Designing a minibinder against a MarR family regulator

The target is a MarR family DNA-binding transcriptional regulator from Bacillota.

Target sequence: MKADNTISKISRIKEYTNKLIVEELINRGYNGLAPSHGDIIAALLKKGEMTKTEISNSICRDRSTVTVLVRKLNELGYLSTRTNEEDSRYSMVFLTEKGKELKEDFIEISEKLYSIQYIGMTEEQIKSFKDGLEMVYDNFKKNNL

Starting binder sequence: NDILFMYLMLAAESSPDVLFIYQGYGGEYFSDEELEELKETIKKILEILESGEYSDETIETLKKFSKLKDKAFEIVDNN

Structure prediction before any mutation:
């Protein structure tokens, strides 16, 4: 047997979910938004304002990817920056009112994903799956990988 | 434009997973030539995203990535 294909299957599941997210964003009239924008918006709703470094750490993407993502949100009018005159390295990113209005759309998309994710599973199967996934996650986290 | 950005970013977000599949399943399923083509295509996608400069070849780059990605996930689906 070549190998346990669990990680590849997780990758395939992620591909399906990203495809659905993009289709939903297009159907709702949001051109230019990518799945990772949802993570940035959620972080800013929670924390109010953040540096790009804080965003990078929060969504687990490198700084160059965050720069590209933030630039697009700024172009579309969903976020703005505020520069510290004493130290420009502390530029803060925050959502505009237009950006805050995306919250409900991303919640609805997330609910759609949830409604598909557990089709055909009993409550016991869902609990067993979540428990197993948490154990696998903890194994990697504890081994500093 | 904004639609091309969406698809470029979606490709970039998928690229680590596609690369992982190519490397994990290995030469039984993917030639060294195909792996190098994937790496070059990913590099080009990231360069286009960083520059923000789209050209006539942007759509062709996306189409090439889509074919390489579809092959990766076909192998996952059948194994």
């Amino acid at each position: 047997m070549k190998a346990d294909n669990t990680i590849s299957k997780i990758s395939r599941i992620k591909e399906y979910t990203n495809k659905l997210i993009v289709e939903e964003l297009i159907n709702r009239g949001y051109n230019g938004l990518a799945p990772s924008h949802g993570d940035i918006i959620a972080a800013l709703l929670k924390k109010g304002e953040m540096t790009k470094t804080e965003i990078s750490n929060s969504i687990c993407r490198d700084r160059s990817t965050v720069t590209v993502l933030v630039r697009k949100l700024n172009e579309l009018g969903y976020l703005s920056t505020r520069t510290n005159e004493e130290d420009s390295r502390y530029s803060m990113v925050f959502l505009t009112e237009k950006g805050k209005e995306l919250k409900e759309d991303f919640i609805e998309i997330s609910e759609k994903l949830y409604s598909i994710q557990y089709i055909g599973m009993t409550e016991e199967q869902i609990k067993s799956f979540k428990d197993g996934l948490e154990m696998v996650y903890d194994n990697f986290k504890k081994n500093n990988l | 434009n904004d639609i091309l950005f969406m698809y470029l970013m979606l490709a970039a977000e998928s690229s680590p997973d596609v690369l992982f599949i190519y490397q994990g399943y290995g030469g039984e399923y993917f030639s060294d030539e195909e792996l190098e083509e994937l790496k070059e295509t990913i590099k080009k996608i990231l360069e286009i995203l960083e520059s923000g400069e789209y050209s006539d070849e942007t759509i062709e780059t996306l189409k090439k990535f889509s074919k390489l990605k579809d092959k990766a996930f076909e192998i996952v689906d059948n194994n």

All structures and binding outcomes here were predicted, not measured.

1. K69R, in binder helix 3, was predicted to improve binding. Arginine kept lysine's salt bridge to target E15 without packing against it, and binder L10 gained contact with target P35. The broader guanidinium group may pair better with that carboxylate. This variant became the template, the best design so far and the basis for subsequent changes.

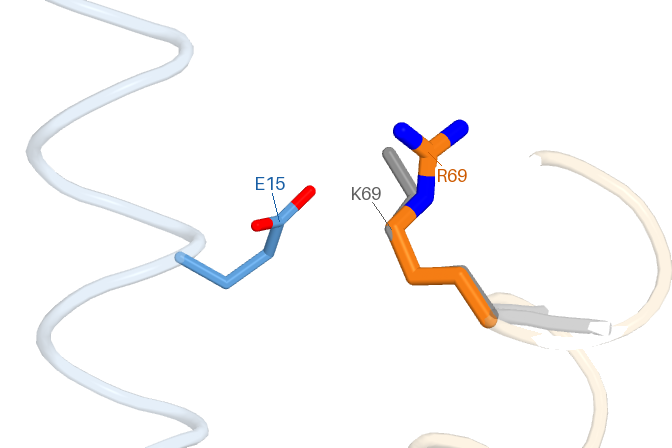
K69R beside target E15, with the old side chain gray, the new one orange and target residues blue. Dashes in these pictures mark polar contacts in a single prediction; the text goes by what most predictions agree on, which may be fewer bonds.

2. F73V+D77E was predicted to impair binding severely. In the template, these helix 3 positions packed against target S11, R12 and E15 (F73) and formed a salt bridge with R12 (D77). The variant could not be placed reliably. Valine may cover too little surface, though either change could be responsible.

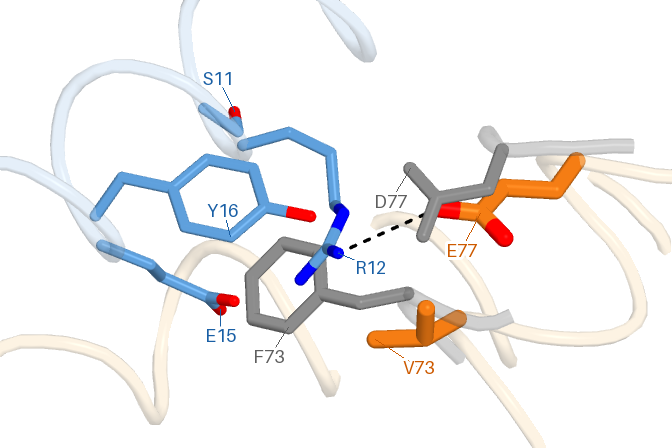
F73V+D77E with target S11, R12, E15 and Y16.

3. M6Q+D77R greatly impaired predicted binding. In helix 1, glutamine lost methionine's contact with target V22 but added hydrogen bonds to the backbone of target Y30, G32 and L33. R77 lost the salt bridge to target R12. Placing one positive charge near another plausibly hurt, although that change was not isolated.

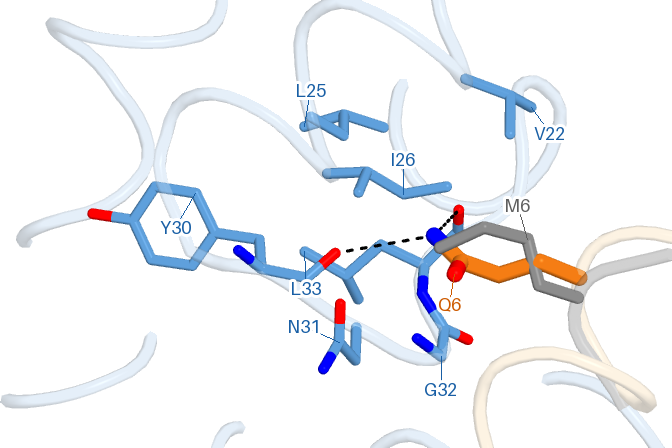
M6Q among target V22, I26 and Y30 through L33.

4. With M9L+L10F in helix 1, predicted binding was badly impaired, and no dependable complex emerged. M9 had rested on target A34 and L69, and L10 on target N18, V22 and P35. Branched leucine or bulky phenylalanine may fit those spaces poorly.

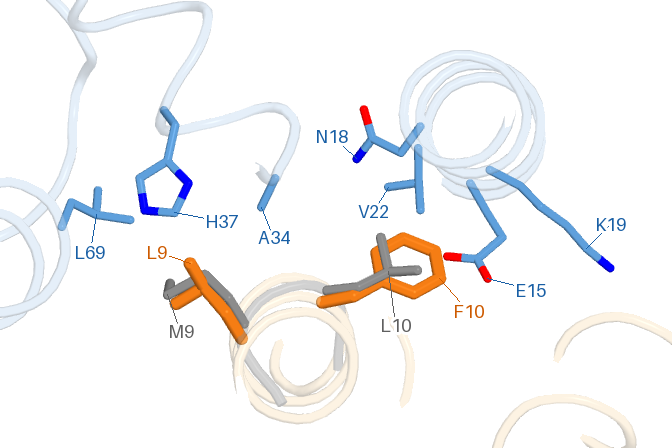
M9L+L10F with target N18, V22, A34 and L69.

5. F73Y was predicted to impair binding. The ring still lay against target S11, R12 and E15, and its hydroxyl bonded to the S11 backbone. However, binder E13 lost its hydrogen bond to the target S36 backbone, and binder N79 lost one to target N5. Accommodating the hydroxyl may have shifted the binder.

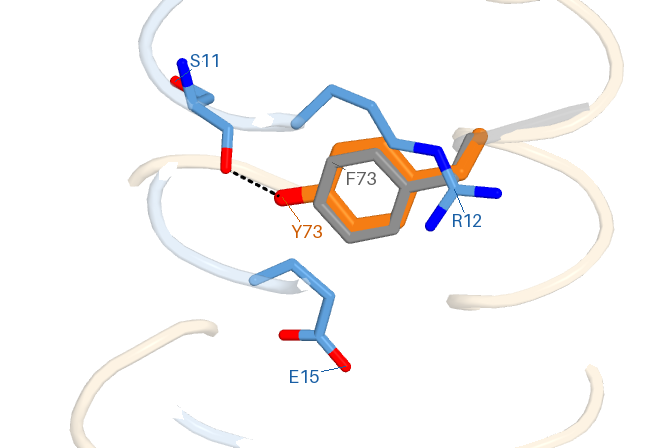
F73Y against target S11, R12 and E15.

6. S14P+F20L, both in helix 1, sharply impaired predicted binding and left the binder's placement uncertain. S14 had only grazed target E15, while F20 had packed against target I7. Proline tends to break helices, making it a likely culprit, but losing the aromatic ring could also matter.

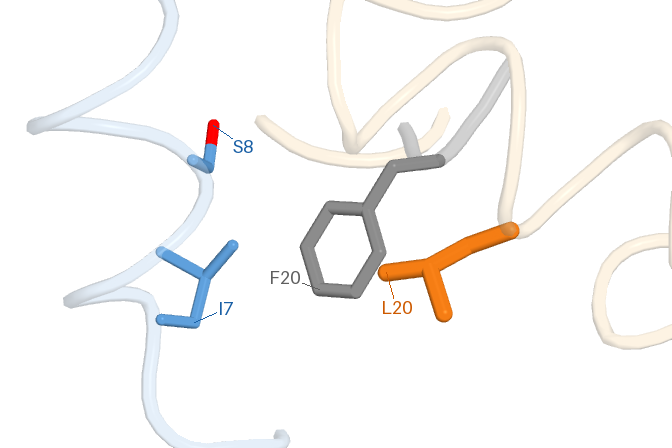
F20L near target I7 and S8.

7. S14R+Y25Q was predicted to impair binding heavily. Both original helix 1 residues made only marginal contact, S14 with target E15 and Y25 with target N5 and S8. The variant gave no trustworthy complex, and those light contacts do not explain the loss.

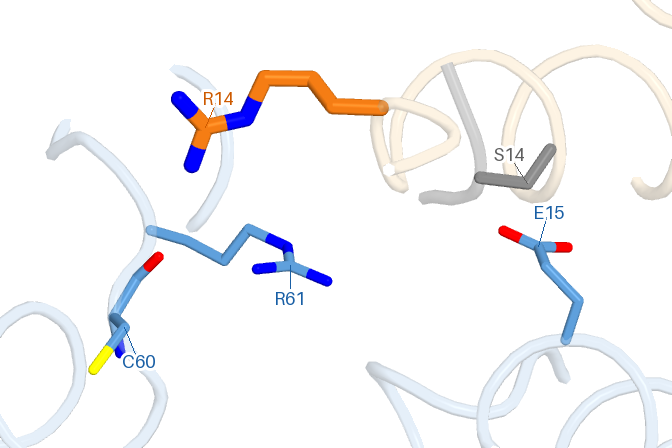
S14R with target E15, C60 and R61.

8. For Y7L+D17E in helix 1, the prediction was strongly impaired binding. L7 lost tyrosine's faint contact with target I26. D17 had made a hydrogen bond to target S11 and a salt bridge to target K14, whereas E17 merely leaned on S11. The extra methylene may have carried the carboxylate past both partners.

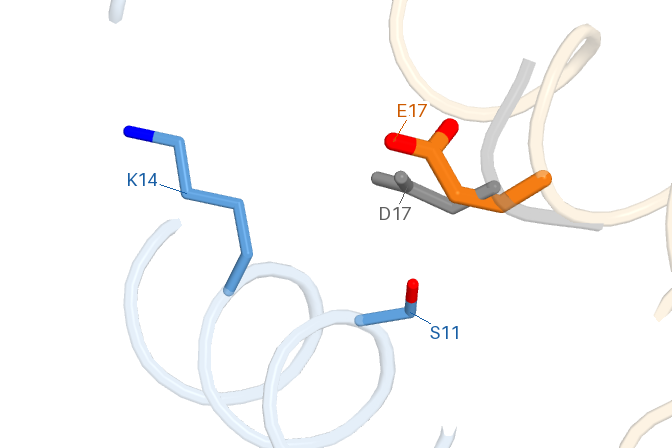
D17E beside target S11 and K14.

9. M6Q+I21L improved predicted binding and became the template. Q6 retained methionine's packing, including against target V22 and I26, while its amide bonded to the loop backbone at target Y30, G32 and L33. Further along helix 1, L21 settled against target S8, which isoleucine had only brushed. Neither change can take sole credit, but the result points to D77R as the problem in variant 3.

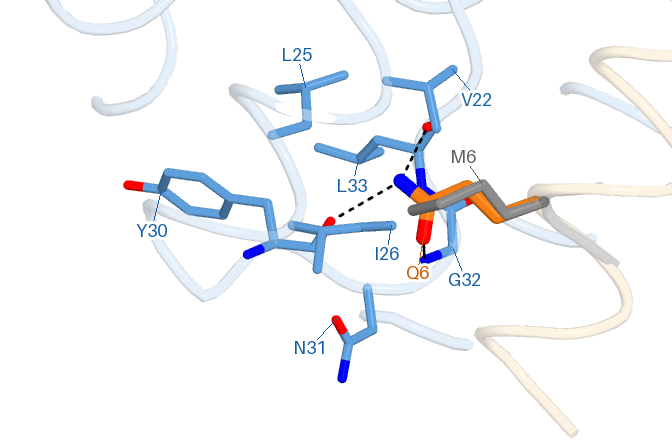
M6Q with target V22, I26 and Y30 through L33.

10. L49V+D77N was predicted to impair binding drastically, with no reliable docking. In helix 2, L49 had touched target V68 and bonded through its backbone to target R71. Valine has less reach and suits helices less well, while neutral N77 cannot form a salt bridge with target R12. Either could explain the drop.

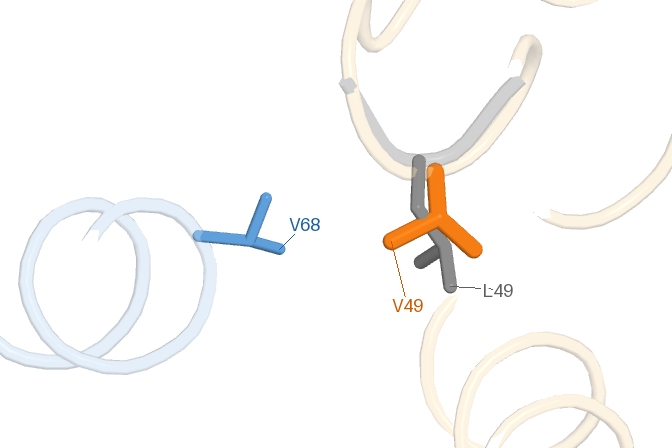
L49V next to target V68.

11. Q6A+R69L left predicted binding essentially unchanged, so the template stayed. A6 lost the hydrogen bonds to the target loop and touched only G32, while L69 replaced the salt bridge to target E15 with packing. Either these polar interactions were dispensable or the changes offset each other.

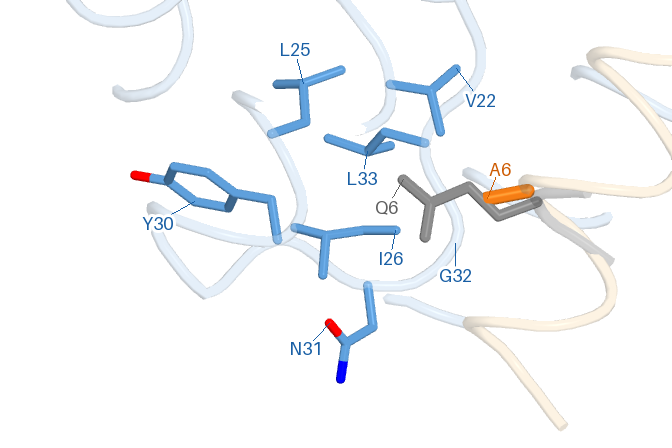
Q6A facing target V22, I26 and Y30 through L33.

12. E50Q+R69K+F73Q greatly impaired predicted binding. Q50, in helix 2, kept the backbone hydrogen bond to target R71, and K69 still paired with target E15. Q73 bonded to target R12 but gave up the ring's packing across S11, R12 and E15, probably the main cost. Binder D17 also lost its hydrogen bond to target S11.

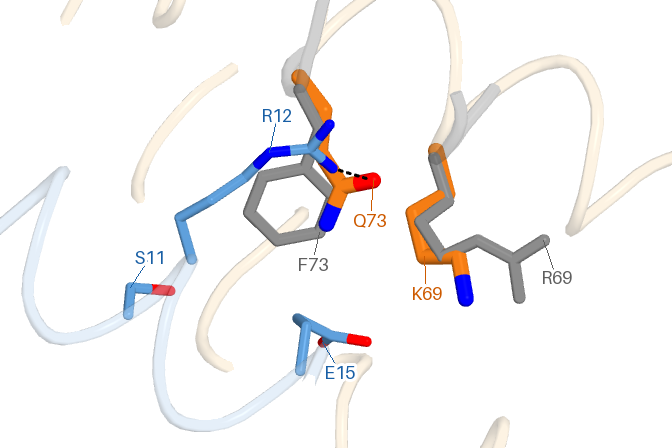
F73Q+R69K with target S11, R12 and E15.

13. D77E alone was predicted to impair binding. Despite keeping the charge, glutamate lost the salt bridge and only skimmed target R12 and Y16. Binder D17 again lost its bond to target S11. Aspartate's shorter reach apparently positions the charge better.

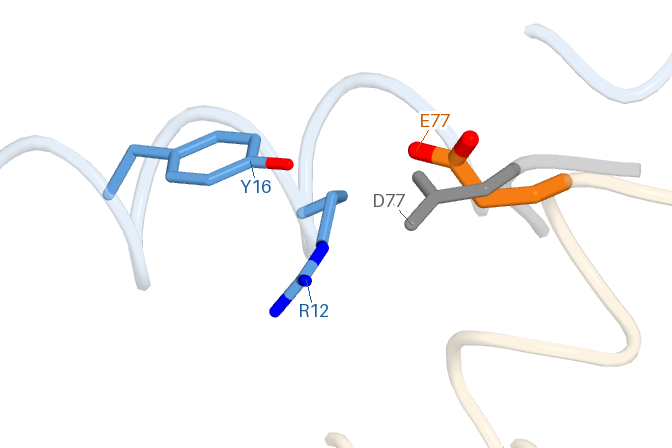
D77E near target R12 and Y16.

14. S14N+G24K was predicted to improve binding, and both changes were carried forward. Neither helix 1 position had made steady contact in the template. N14 now packed against target E15 and hydrogen-bonded to target N18, while binder K24 and Y25 both bonded to target S8. These additions, perhaps helped by replacing a flexible glycine, apparently outweighed losing the salt bridge between binder R69 and target E15.

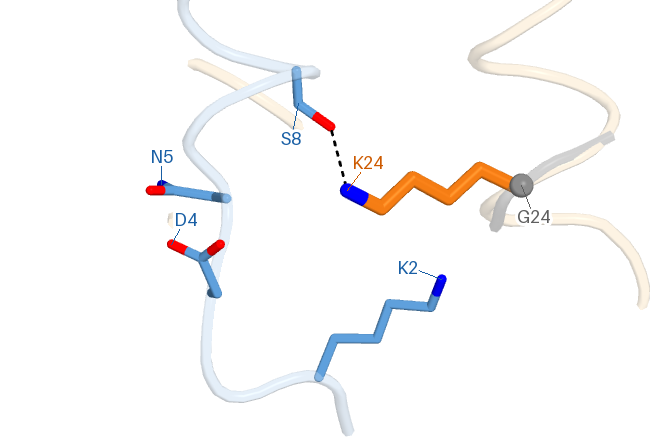
G24K with target K2, D4, N5 and S8.

15. N14M+V76L impaired predicted binding. M14 packed against target K14 and E15 but lacked the hydrogen bond to N18. In helix 3, L76 kept valine's contacts with target S8 and R12 but lost K9. New interactions elsewhere, including a salt bridge from binder E13 to target R61, seemingly did not compensate.

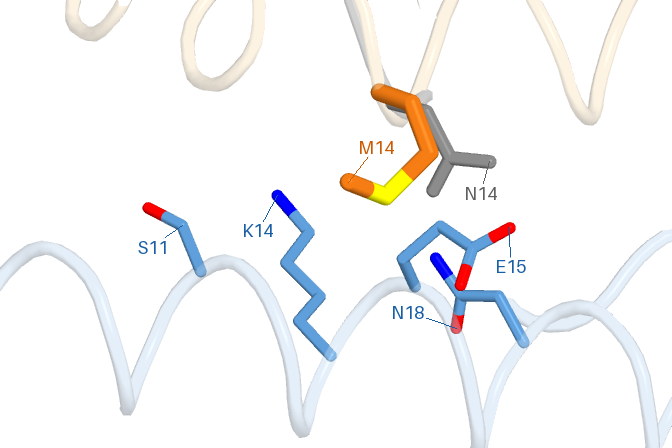
N14M among target S11, K14, E15 and N18.

16. A12Y+L46F+E50K was predicted to improve binding and was kept. In helix 2, F46 reached target S64, T65 and V68, where leucine had made no lasting contact, while binder L49 let go of V68. Y12 in helix 1 only grazed target T65, and K50 preserved the backbone bond to target R71. The new aromatic packing is the likeliest contributor, though it was not tested alone.

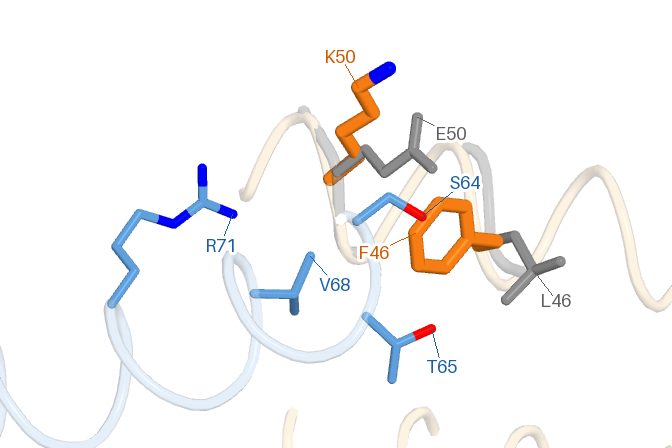
L46F+E50K with target S64, T65, V68 and R71.

Variant 16 was the best overall, combining M6Q+A12Y+S14N+I21L+G24K+L46F+E50K+K69R. Its interface was modelled with confidence, and its predicted binding was far better than the starting binder's.

Final binder sequence: NDILFQYLMLAYENSPDVLFLYQKYGGEYFSDEELEELKETIKKIFEILKSGEYSDETIETLKKFSKLRDKAFEIVDNN

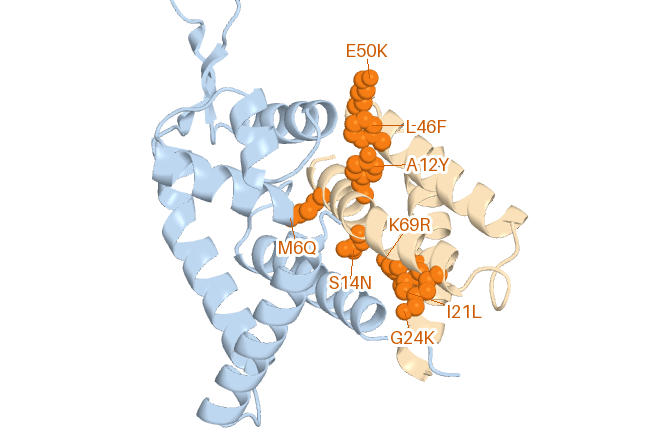
The final complex, with the target pale blue, the binder pale orange and side chains that differ from the start as orange spheres.

The predictions favor a binder whose helix 1 carries most of the interface. That means hydrophobic side chains at F5, M9, L10 and F20, a glutamate at 13 to bond with target S36, and a short acid at 17 for target S11 and K14. Hydrogen-bonding N14 and K24 were favored together, as were Q6 and L21, although alanine at 6 was tolerated alongside R69L. On the other helices, the predictions favor an aromatic at 46 against target S64, T65 and V68, phenylalanine at 73 across target S11, R12 and E15, and aspartate at 77 facing target R12.

The clearest changes to avoid are F73Y and D77E, since each looked conservative yet impaired predicted binding alone. Combined changes also argue against smaller residues at binder position 73, a neutral or positive residue at 77, a longer acid at 17, reshaping 9 and 10 together, and proline within helix 1.